# Swapping side chains on a minibinder for 5-formyltetrahydrofolate cyclo-ligase

The target is 5-formyltetrahydrofolate cyclo-ligase from Flavobacteriaceae.

Target sequence: MNKQALRTLYKQKRAAITPTQQALLSQQIALQTLQLPIWDKQVFHCFLSILSFGEVDTSYLIRLILERGKQLVVSRTVMETVRMEHFLYDPSLIQTNNKWHIPEPQGGTLVKSEEIEVVFIPLLAYDIKGNRVGYGKGFYDHFLAECLTTTLKVGLSFFLPETAIEGIRKEDIPLDYVLTPERVFKF

Starting minibinder: ERWVEEALGDPDFVAIFEAAWERHKPAVRASAEADGRDPDDLTDEEWEEAKRNFLEYYILVEGPSPDDQ

Here is the predicted structure of the unmutated complex.
């Protein structure tokens, strides 16, 4: 299937996940991180979930990262430039009083992309080779291109991989792992 | 905006968006509470504005976009 068809299909699949299932499955995904060889790293990036989109709820994963004494980096989007700004996590600076009512950092200590050792990545679909389909706007493609090649790229999904994704470009950056509620995929 | 109108003409997009909006309403209420307001006092006009802003954000993030290839 091509990327656009997969975006439509997986947005429908996400919409079918109930809020109760979203919470339960997201807790299971957070526990799957304990199997990954990431915990010798210190600087972790994780997105702040937009729960109404049906995303994996990262609050459980974020709690686990913080409980293990790691530095957490979160971001806000700059829509005009299709970029992300990265800040050290400070819960007192996370606000939802923007005009869209989404959680984002209101500032803080900036972090450069090359300082980030592990990135948790929202996605709609992925395949058995670690190729991914995001929302199609390029935010994570730009972000990951700025990271070191050694930065571990971990996708989060409720769903199993596709056999193959059509239209993968040479410059597209694949995942190292995907976490699902029941298992880990390594690529 | 042209592609806003194209998105709203797709019934699958509209159904998915309306479900997302229903799940987003608690975030709008929580924001009002953080500003010191009773969320039950939000007017119909304020709710319509919140929905329109959310739609614009939803389309920017999740809406139709050119394929990469």
């Amino acid at each position: 299937m091509n990327k656009q068809a997969l975006r439509t299909l997986y947005k429908q699949k996400r919409a079918a996940i109930t809020p109760t299932q979203q919470a339960l499955l997201s807790q299971q995904i957070a526990l799957q991180t304990l199997q990954l060889p990431i915990w010798d790293k210190q600087v972790f990036h994780c997105f702040l979930s937009i729960l109404s989109f049906g995303e994996v709820d990262t609050s459980y994963l974020i709690r686990l990262i913080l409980e293990r004494g790691k530095q957490l980096v979160v971001s806000r989007t700059v829509m005009e430039t299709v970029r992300m700004e990265h800040f050290l996590y400070d819960p007192s600076l996370i606000q939802t009083n923007n005009k869209w009512h989404i959680p984002e950092p209101q500032g803080g200590t900036l972090v450069k992309s090359e300082e980030i050792e592990v990135v948790f990545i929202p996605l709609l679909a992925y395949d058995i080779k670690g190729n991914r389909v995001g929302y199609g706007k390029g935010f994570y493609d730009h972000f990951l291109a700025e990271c070191l090649t050694t930065t571990l790229k971990v996708g989060l999904s409720f769903f199993l991989p596709e056999t193959a994704i059509e239209g993968i470009r040479k410059e597209d950056i694949p995942l190292d792992y995907v976490l699902t509620p029941e298992r880990v995929f390594k690529f | 905006e042209r592609w806003v109108e194209e998105a709203l003409g797709d019934p699958d997009f509209v159904a998915i968006f309306e479900a997302a909006w229903e799940r987003h309403k608690p975030a709008v209420r929580a924001s009002a509470e953080a500003d010191g307001r009773d969320p039950d006092d939000l007017t119909d006009e304020e709710w319509e504005e919140a929905k329109r802003n959310f739609l614009e954000y939803y389309i920017l993030v999740e809406g139709p976009s050119p394929d990469d290839q």

All structures and binding effects here were computed rather than measured, and the predictions may be mistaken.

## N53D + Y57F + L60M + E62Y

The first candidate changed the binder's third helix. N53 rested on the target's K99, Y57 sat among I50, F53, M79, W100 and I102, L60 grazed K137, and E62 lay against K11, F53 and Y135 while forming a salt bridge with R14.

Computed binding went up, and all four swaps were kept. D53 added a backbone hydrogen bond to the target's W100, F57 held the same hydrophobic patch, and M60 reached M79 and W100. Y62 traded the salt bridge for a hydrogen bond to the target's F53 backbone. Better coverage of nonpolar surface may have helped, though no swap can take sole credit.

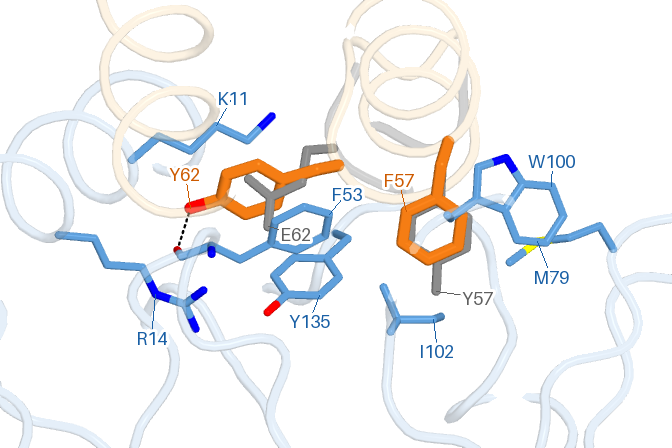
E62Y and Y57F near the target's K11, R14, F53 and W100, with old side chains gray, new ones orange and target residues blue. Here and below, any dashes link polar atoms that lie close in one sampled model; the text goes by what most predictions agree on, which may be fewer bonds.

## D53S + F54Q + Y62H + D68S

The binder's D53 touched the target's K99 and W100, F54 leaned on F53, and Y62 met K11, F53 and Y135. In the tail, D68 touched Q4 and paired with R7.

This candidate badly underperformed the best design so far in silico. Q54 and H62 made hydrogen bonds to the target's W100 backbone and K11, respectively, but S53 hardly reached the target and S68 let go. The new bonds probably could not repay the lost packing and charge pairing.

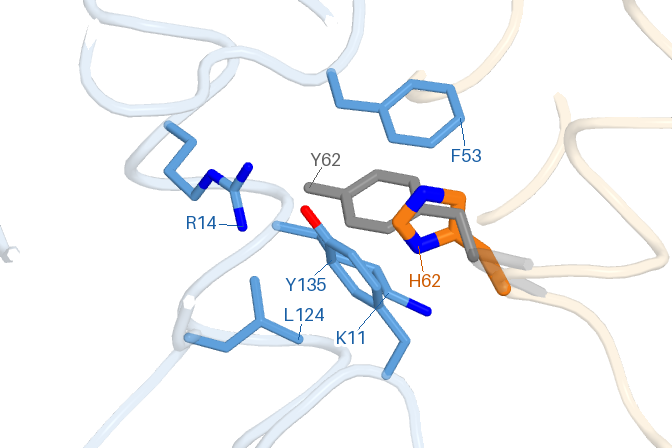
Y62H beside the target's K11, R14, F53 and Y135.

## F57L + S65Q

The binder's F57 occupied the hydrophobic patch around the target's W100, while S65, in the tail, hydrogen-bonded to the backbone of G136.

The pair was predicted to diminish binding. Q65 found the target's K137, but L57 fell short of I50 and M79. Leucine may be too small for this broad surface, although it was not tested alone.

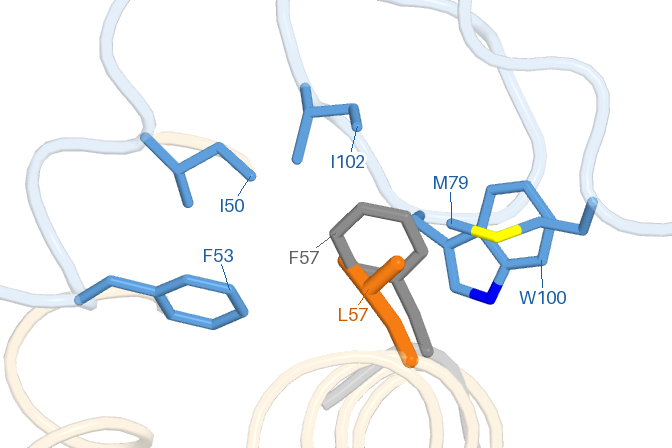
F57L among the target's I50, F53, M79, W100 and I102.

## H24V + V28Y

On the binder's second helix, H24 hydrogen-bonded to the target's S52 and W100 backbone. Both it and V28 touched H101.

Computed binding went down. Y28 reached the target's K99 backbone, but V24 made no hydrogen bonds, and the binder's S31 lost H101. Valine has no polar side-chain atoms, so it likely left those partners unsatisfied.

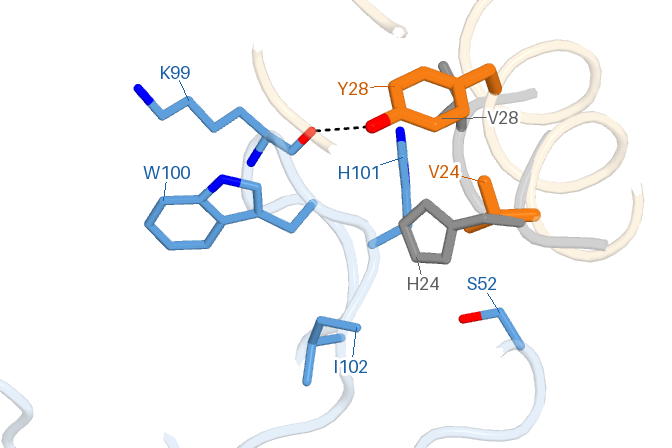
H24V and V28Y near the target's S52, K99, W100 and H101.

## H24Q + S31E + D53H + G63L

Here the binder's H24 bonded to the target's S52 and W100, S31 to H101, and D53 to W100 while touching K99. G63 only skimmed K11 and K137.

The combination was predicted to be strongly deleterious. Q24 and E31 kept the bonds to the target's S52 and H101, and L63 made a backbone bond to K137. However, Q24 missed W100, and H53 only brushed it and left K99. A weakened hold on that target loop is a plausible cause.

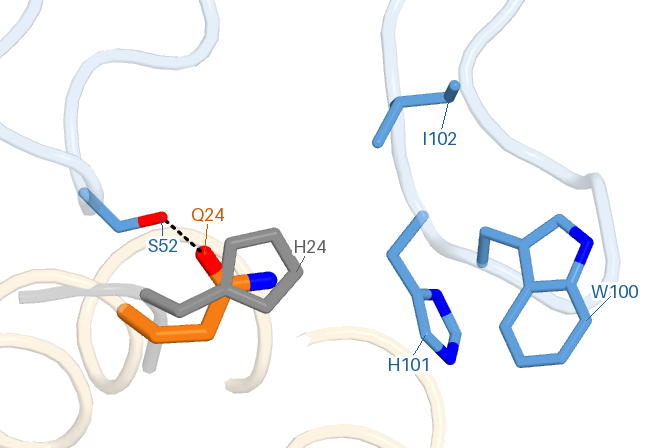
H24Q with the target's S52, W100, H101 and I102.

## F54N

This lone swap replaced the binder's F54, a third-helix residue resting on the target's F53.

Computed binding fell sharply. N54 made only fleeting contact, and the binder's V61 also came away from the target's F53. A small polar amide seems a poor substitute for a ring against this aromatic surface.

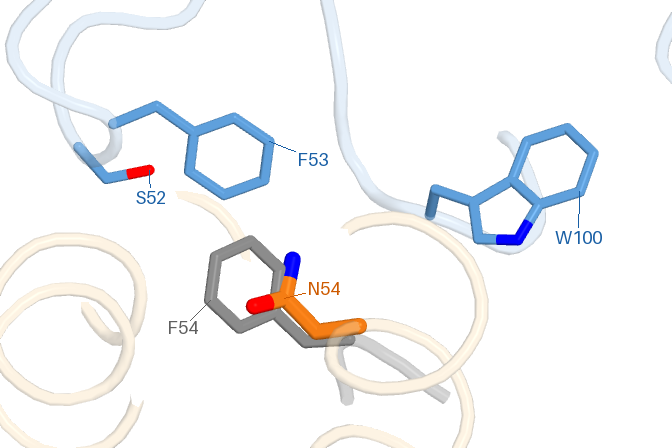
F54N next to the target's S52, F53 and W100.

## D53E + F54L + D68L + Q69M

The binder's D53 engaged the target's K99 and W100, F54 touched F53, and D68 met Q4 and R7. The terminal Q69 had no lasting partner.

In silico, the candidate underperformed by a wide margin. E53 stayed on the target's K99 but lost the W100 bond, L54 still touched F53, and neither new tail residue settled. The binder's V61 and Y62 also loosened around the target's F53, suggesting that preserving charge or hydrophobicity did not preserve the fit.

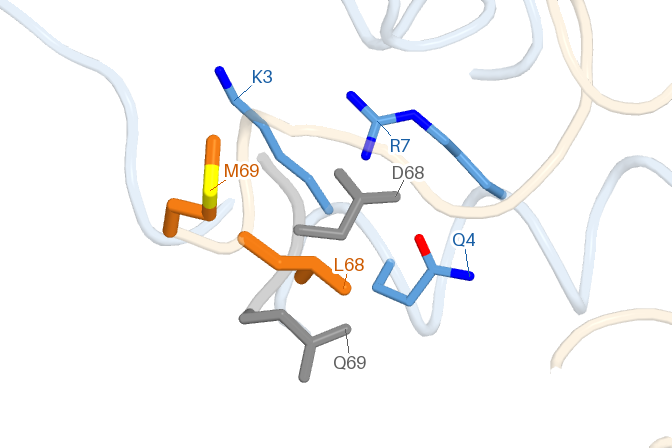
D68L and Q69M with the target's K3, Q4 and R7.

## Y58F

The binder's Y58, on the third helix, lay against the target's F53. The swap removed just its hydroxyl.

That was predicted to boost binding, and it joined the best design so far. F58 touched the same residue, so the contacts do not explain the gain. Perhaps the hydroxyl had been costly to shield from water.

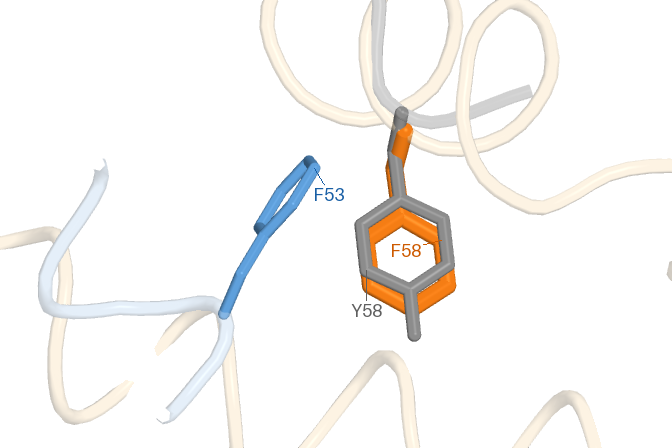
Y58F beside the target's F53.

## H24Q + G63L

These swaps returned without S31E and D53H. The binder's H24 bonded to the target's S52 and W100 and touched H101, while G63 now had a backbone bond to K137.

The pair outperformed the best design so far in silico and was carried forward. Q24 and L63 preserved those hydrogen bonds. Elsewhere, the binder's F13 reached the target's T8, R23 bonded to the R14 backbone, and F54 met S52, though F58 drifted off F53. Glutamine's flexible amide may suit this polar spot. The result also points to S31E or D53H as the earlier liability, although Y58F had since been added.

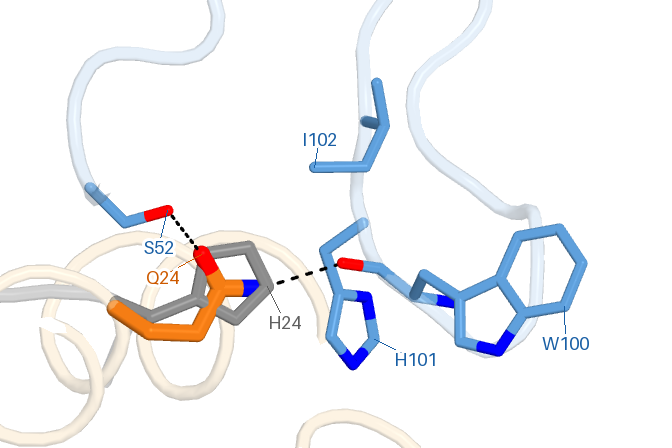
H24Q near the target's S52, W100 and H101.

## E1S + A27V + S31D + S65D

The binder's E1 had no regular target contact. A27 grazed the target's H101, S31 rested on it, and S65 made a backbone bond to Q4.

Together, the swaps were predicted to be deleterious. S1 stayed free, V27 met the target's H101, D31 engaged T96, N97 and H101, and D65 bonded to G136 through its backbone. Meanwhile the binder's F13, R23 and F54 lost their recent gains, so the new contacts may have come at the expense of the overall fit.

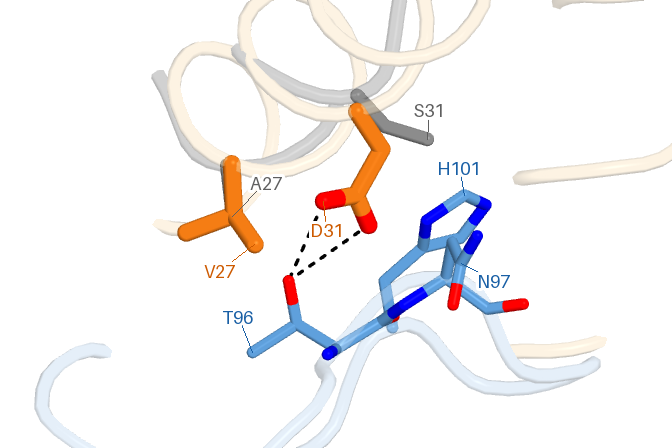
S31D and A27V with the target's T96, N97 and H101.

## R23Y + S31D + F57I + M60N

The binder's R23 hydrogen-bonded to the backbone of the target's R14, A15 and I17, and S31 touched H101. F57 and M60 covered the hydrophobic patch around W100.

Computed binding dropped steeply, and the binder could not be placed reliably. That leaves no contacts to interpret, but losing both a backbone anchor and hydrophobic coverage could account for it.

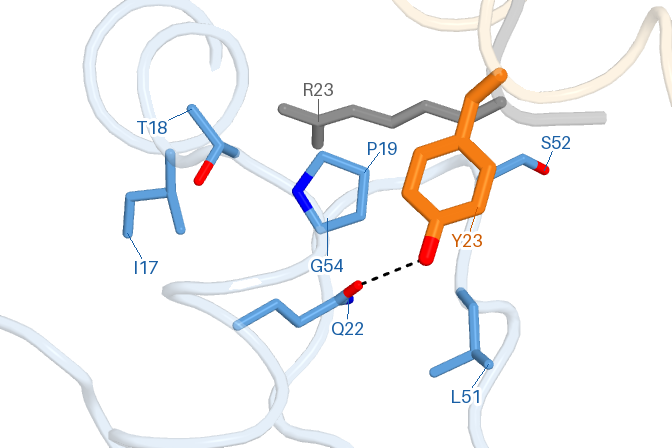
R23Y near the target's I17, T18, P19 and S52.

## S31D + S65D

This candidate tried the aspartates by themselves, replacing the binder's S31 against the target's H101 and S65 beside Q4.

It underperformed in silico. D31 again engaged the target's T96, N97 and H101, and D65 formed a salt bridge with K137, while the binder's F13, F54 and D68 lost contacts. An attractive-looking charge pair did not ensure a predicted gain.

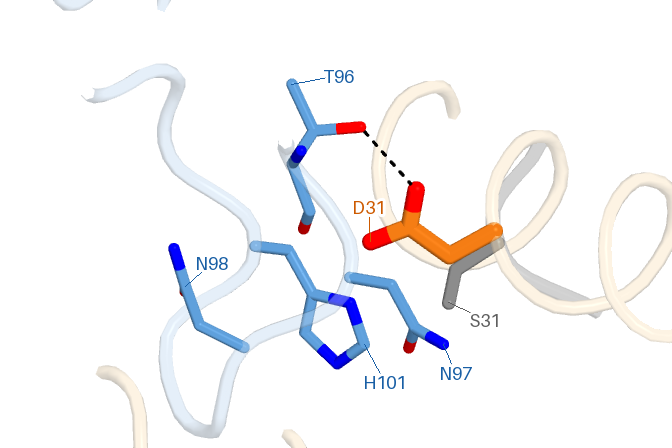
S31D among the target's T96, N97, N98 and H101.

## A30E + S31D

On the binder's second helix, A30 had no consistent partner, and S31 lay against the target's H101.

The swaps were predicted to diminish binding greatly. E30 found no partner either, while D31 repeated its earlier contacts and the binder's F13, R23 and F54 again lost some of theirs. Adjacent negative charges might strain the helix, but the contacts do not explain the size of the drop.

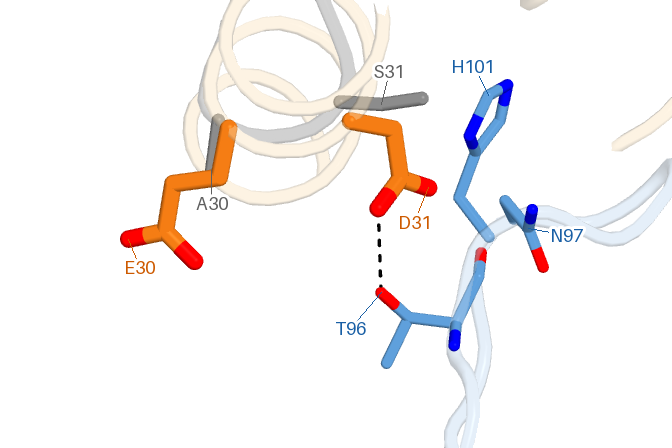
S31D and A30E near the target's T96, N97 and H101.

## S65D

Here the only change was at the binder's S65, whose backbone bonded to the target's Q4.

Computed binding declined. D65 merely brushed the target's K137, while the binder's D68 lost its bond to Q4 and Q69 its bond to G136. Another charge may have unsettled an already acidic tail.

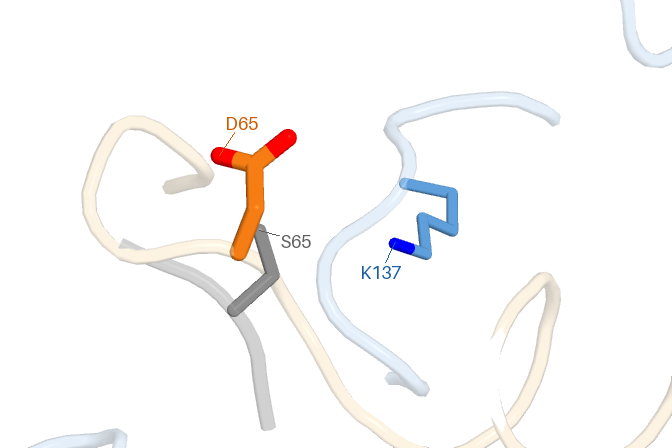
S65D beside the target's K137.

## D53N + F54W + F58A + Q69A

The binder's D53 held the target's K99 and W100, F54 touched S52 and F53, and F58 skimmed F53. Q69 by now bonded to K3, G136 and R169.

The predicted effect was severely deleterious. N53 kept the old contacts, W54 extended to the target's I102, and A58 touched F53, but A69 detached. Losing that tail anchor or the charge near the target's K99 may have mattered, as might crowding by tryptophan.

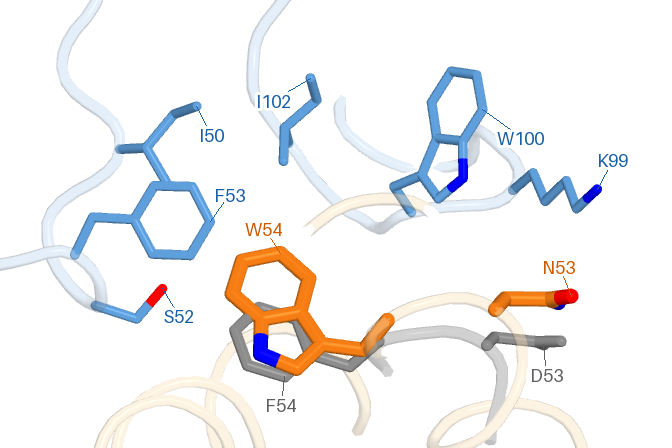
F54W and D53N near the target's S52, F53, K99, W100 and I102.

## D12N + R23S + Q24S + D68Q

The binder's D12 grazed the target's Q12, R23 gripped the backbone around A15, and Q24 bonded to S52 and W100. D68 touched Q4 and G136 and paired with K137.

This candidate underperformed dramatically in silico, with no trustworthy binding arrangement. The serines were probably too short to replace the hydrogen bonds of R23 and Q24, though the other swaps may have contributed.

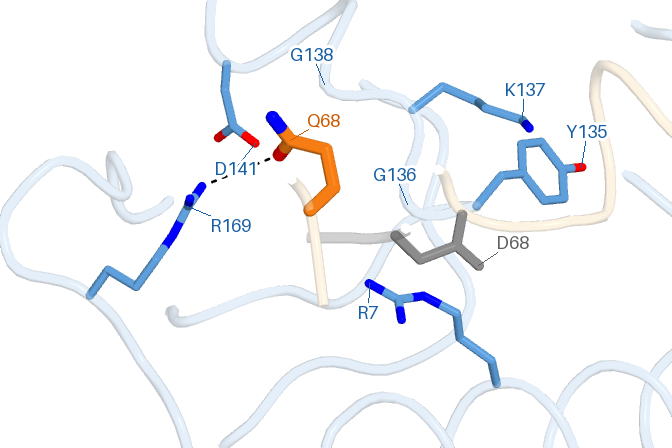
D68Q near the target's R7, G136, K137 and R169.

## D53G

This swap removed the side chain of the binder's D53, which rested on the target's K99 and had a backbone bond to W100.

Computed binding plunged. G53 hardly met either residue, and the binder's Q24 also lost its W100 bond. Aspartate probably complements the lysine's charge and helps seat this loop, while glycine may also loosen the binder's helix.

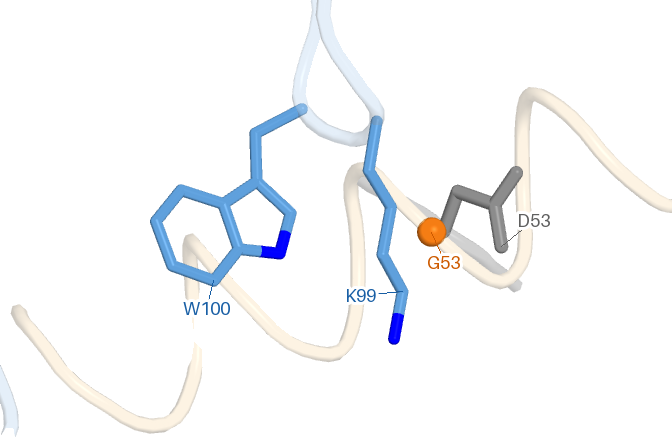
D53G with the target's K99 and W100.

## F13E + A27V

On the binder's second helix, F13 lay against the target's T8, and A27 just reached H101.

The pair was predicted to be beneficial and was kept. V27 settled against the target's H101 as the binder's V28 left it, and Y62 gained a hydrogen bond to R14. E13 only brushed the target's T8 and K11. Valine may fit the histidine better, and glutamate may suit the lysine-rich target helix, but their contributions cannot be separated.

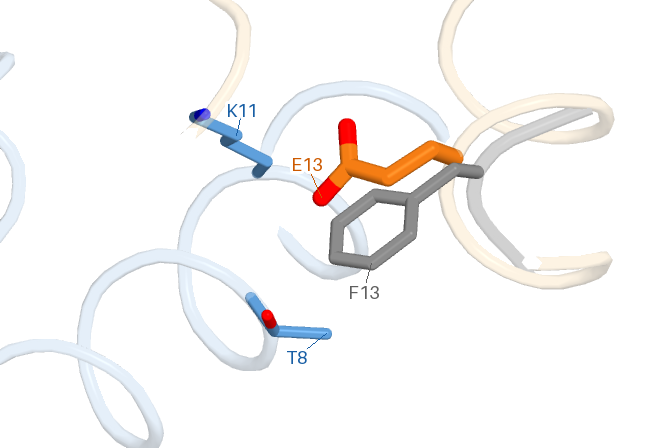
F13E beside the target's T8 and K11.

## What this target wants from a binder

The best design overall carried F13E + H24Q + A27V + N53D + Y57F + Y58F + L60M + E62Y + G63L. It far outperformed the starting binder in silico, with a confidently predicted interface.

Final minibinder: ERWVEEALGDPDEVAIFEAAWERQKPVVRASAEADGRDPDDLTDEEWEEAKRDFLEFFIMVYLPSPDDQ

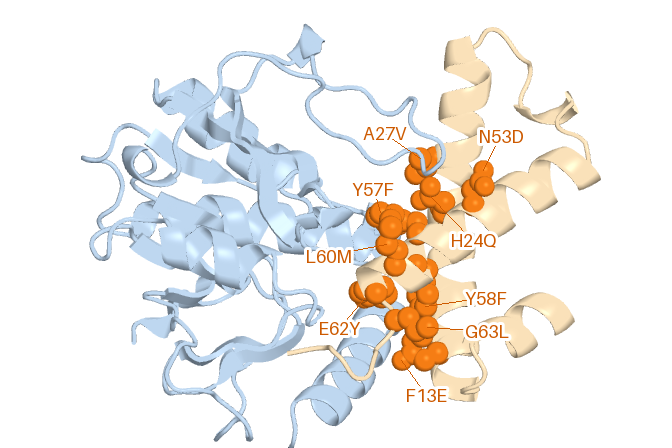
The final complex, with the target pale blue, the binder pale orange and side chains changed from the start as orange spheres.

The predictions favor a hydrophobic face on the binder's third helix, with F54, F57, M60, V61 and Y62 covering the target surface around F53 and W100. Aspartate was preferred at binder position 53, beside the target's K99, and phenylalanine over tyrosine at 58. Single swaps support the choices at 53, 54 and 58, while the others rest on combined changes or modelled contacts.

Around that core, they favor long polar side chains: the binder's R23 for the target's backbone at R14, A15 and I17, and Q24 for S52 and W100. Small residues, V27 and S31, suited the target's H101. In the tail, the binder's D68 paired with the target's K137, and Q69 bonded to R169.

The predictions argue against shrinking the aromatic core or making it polar, stripping the side chain from binder position 53, and adding aspartate at 65. Every candidate with an acidic residue at 31 also underperformed, though always alongside other swaps. New contacts deserve caution when they displace existing ones.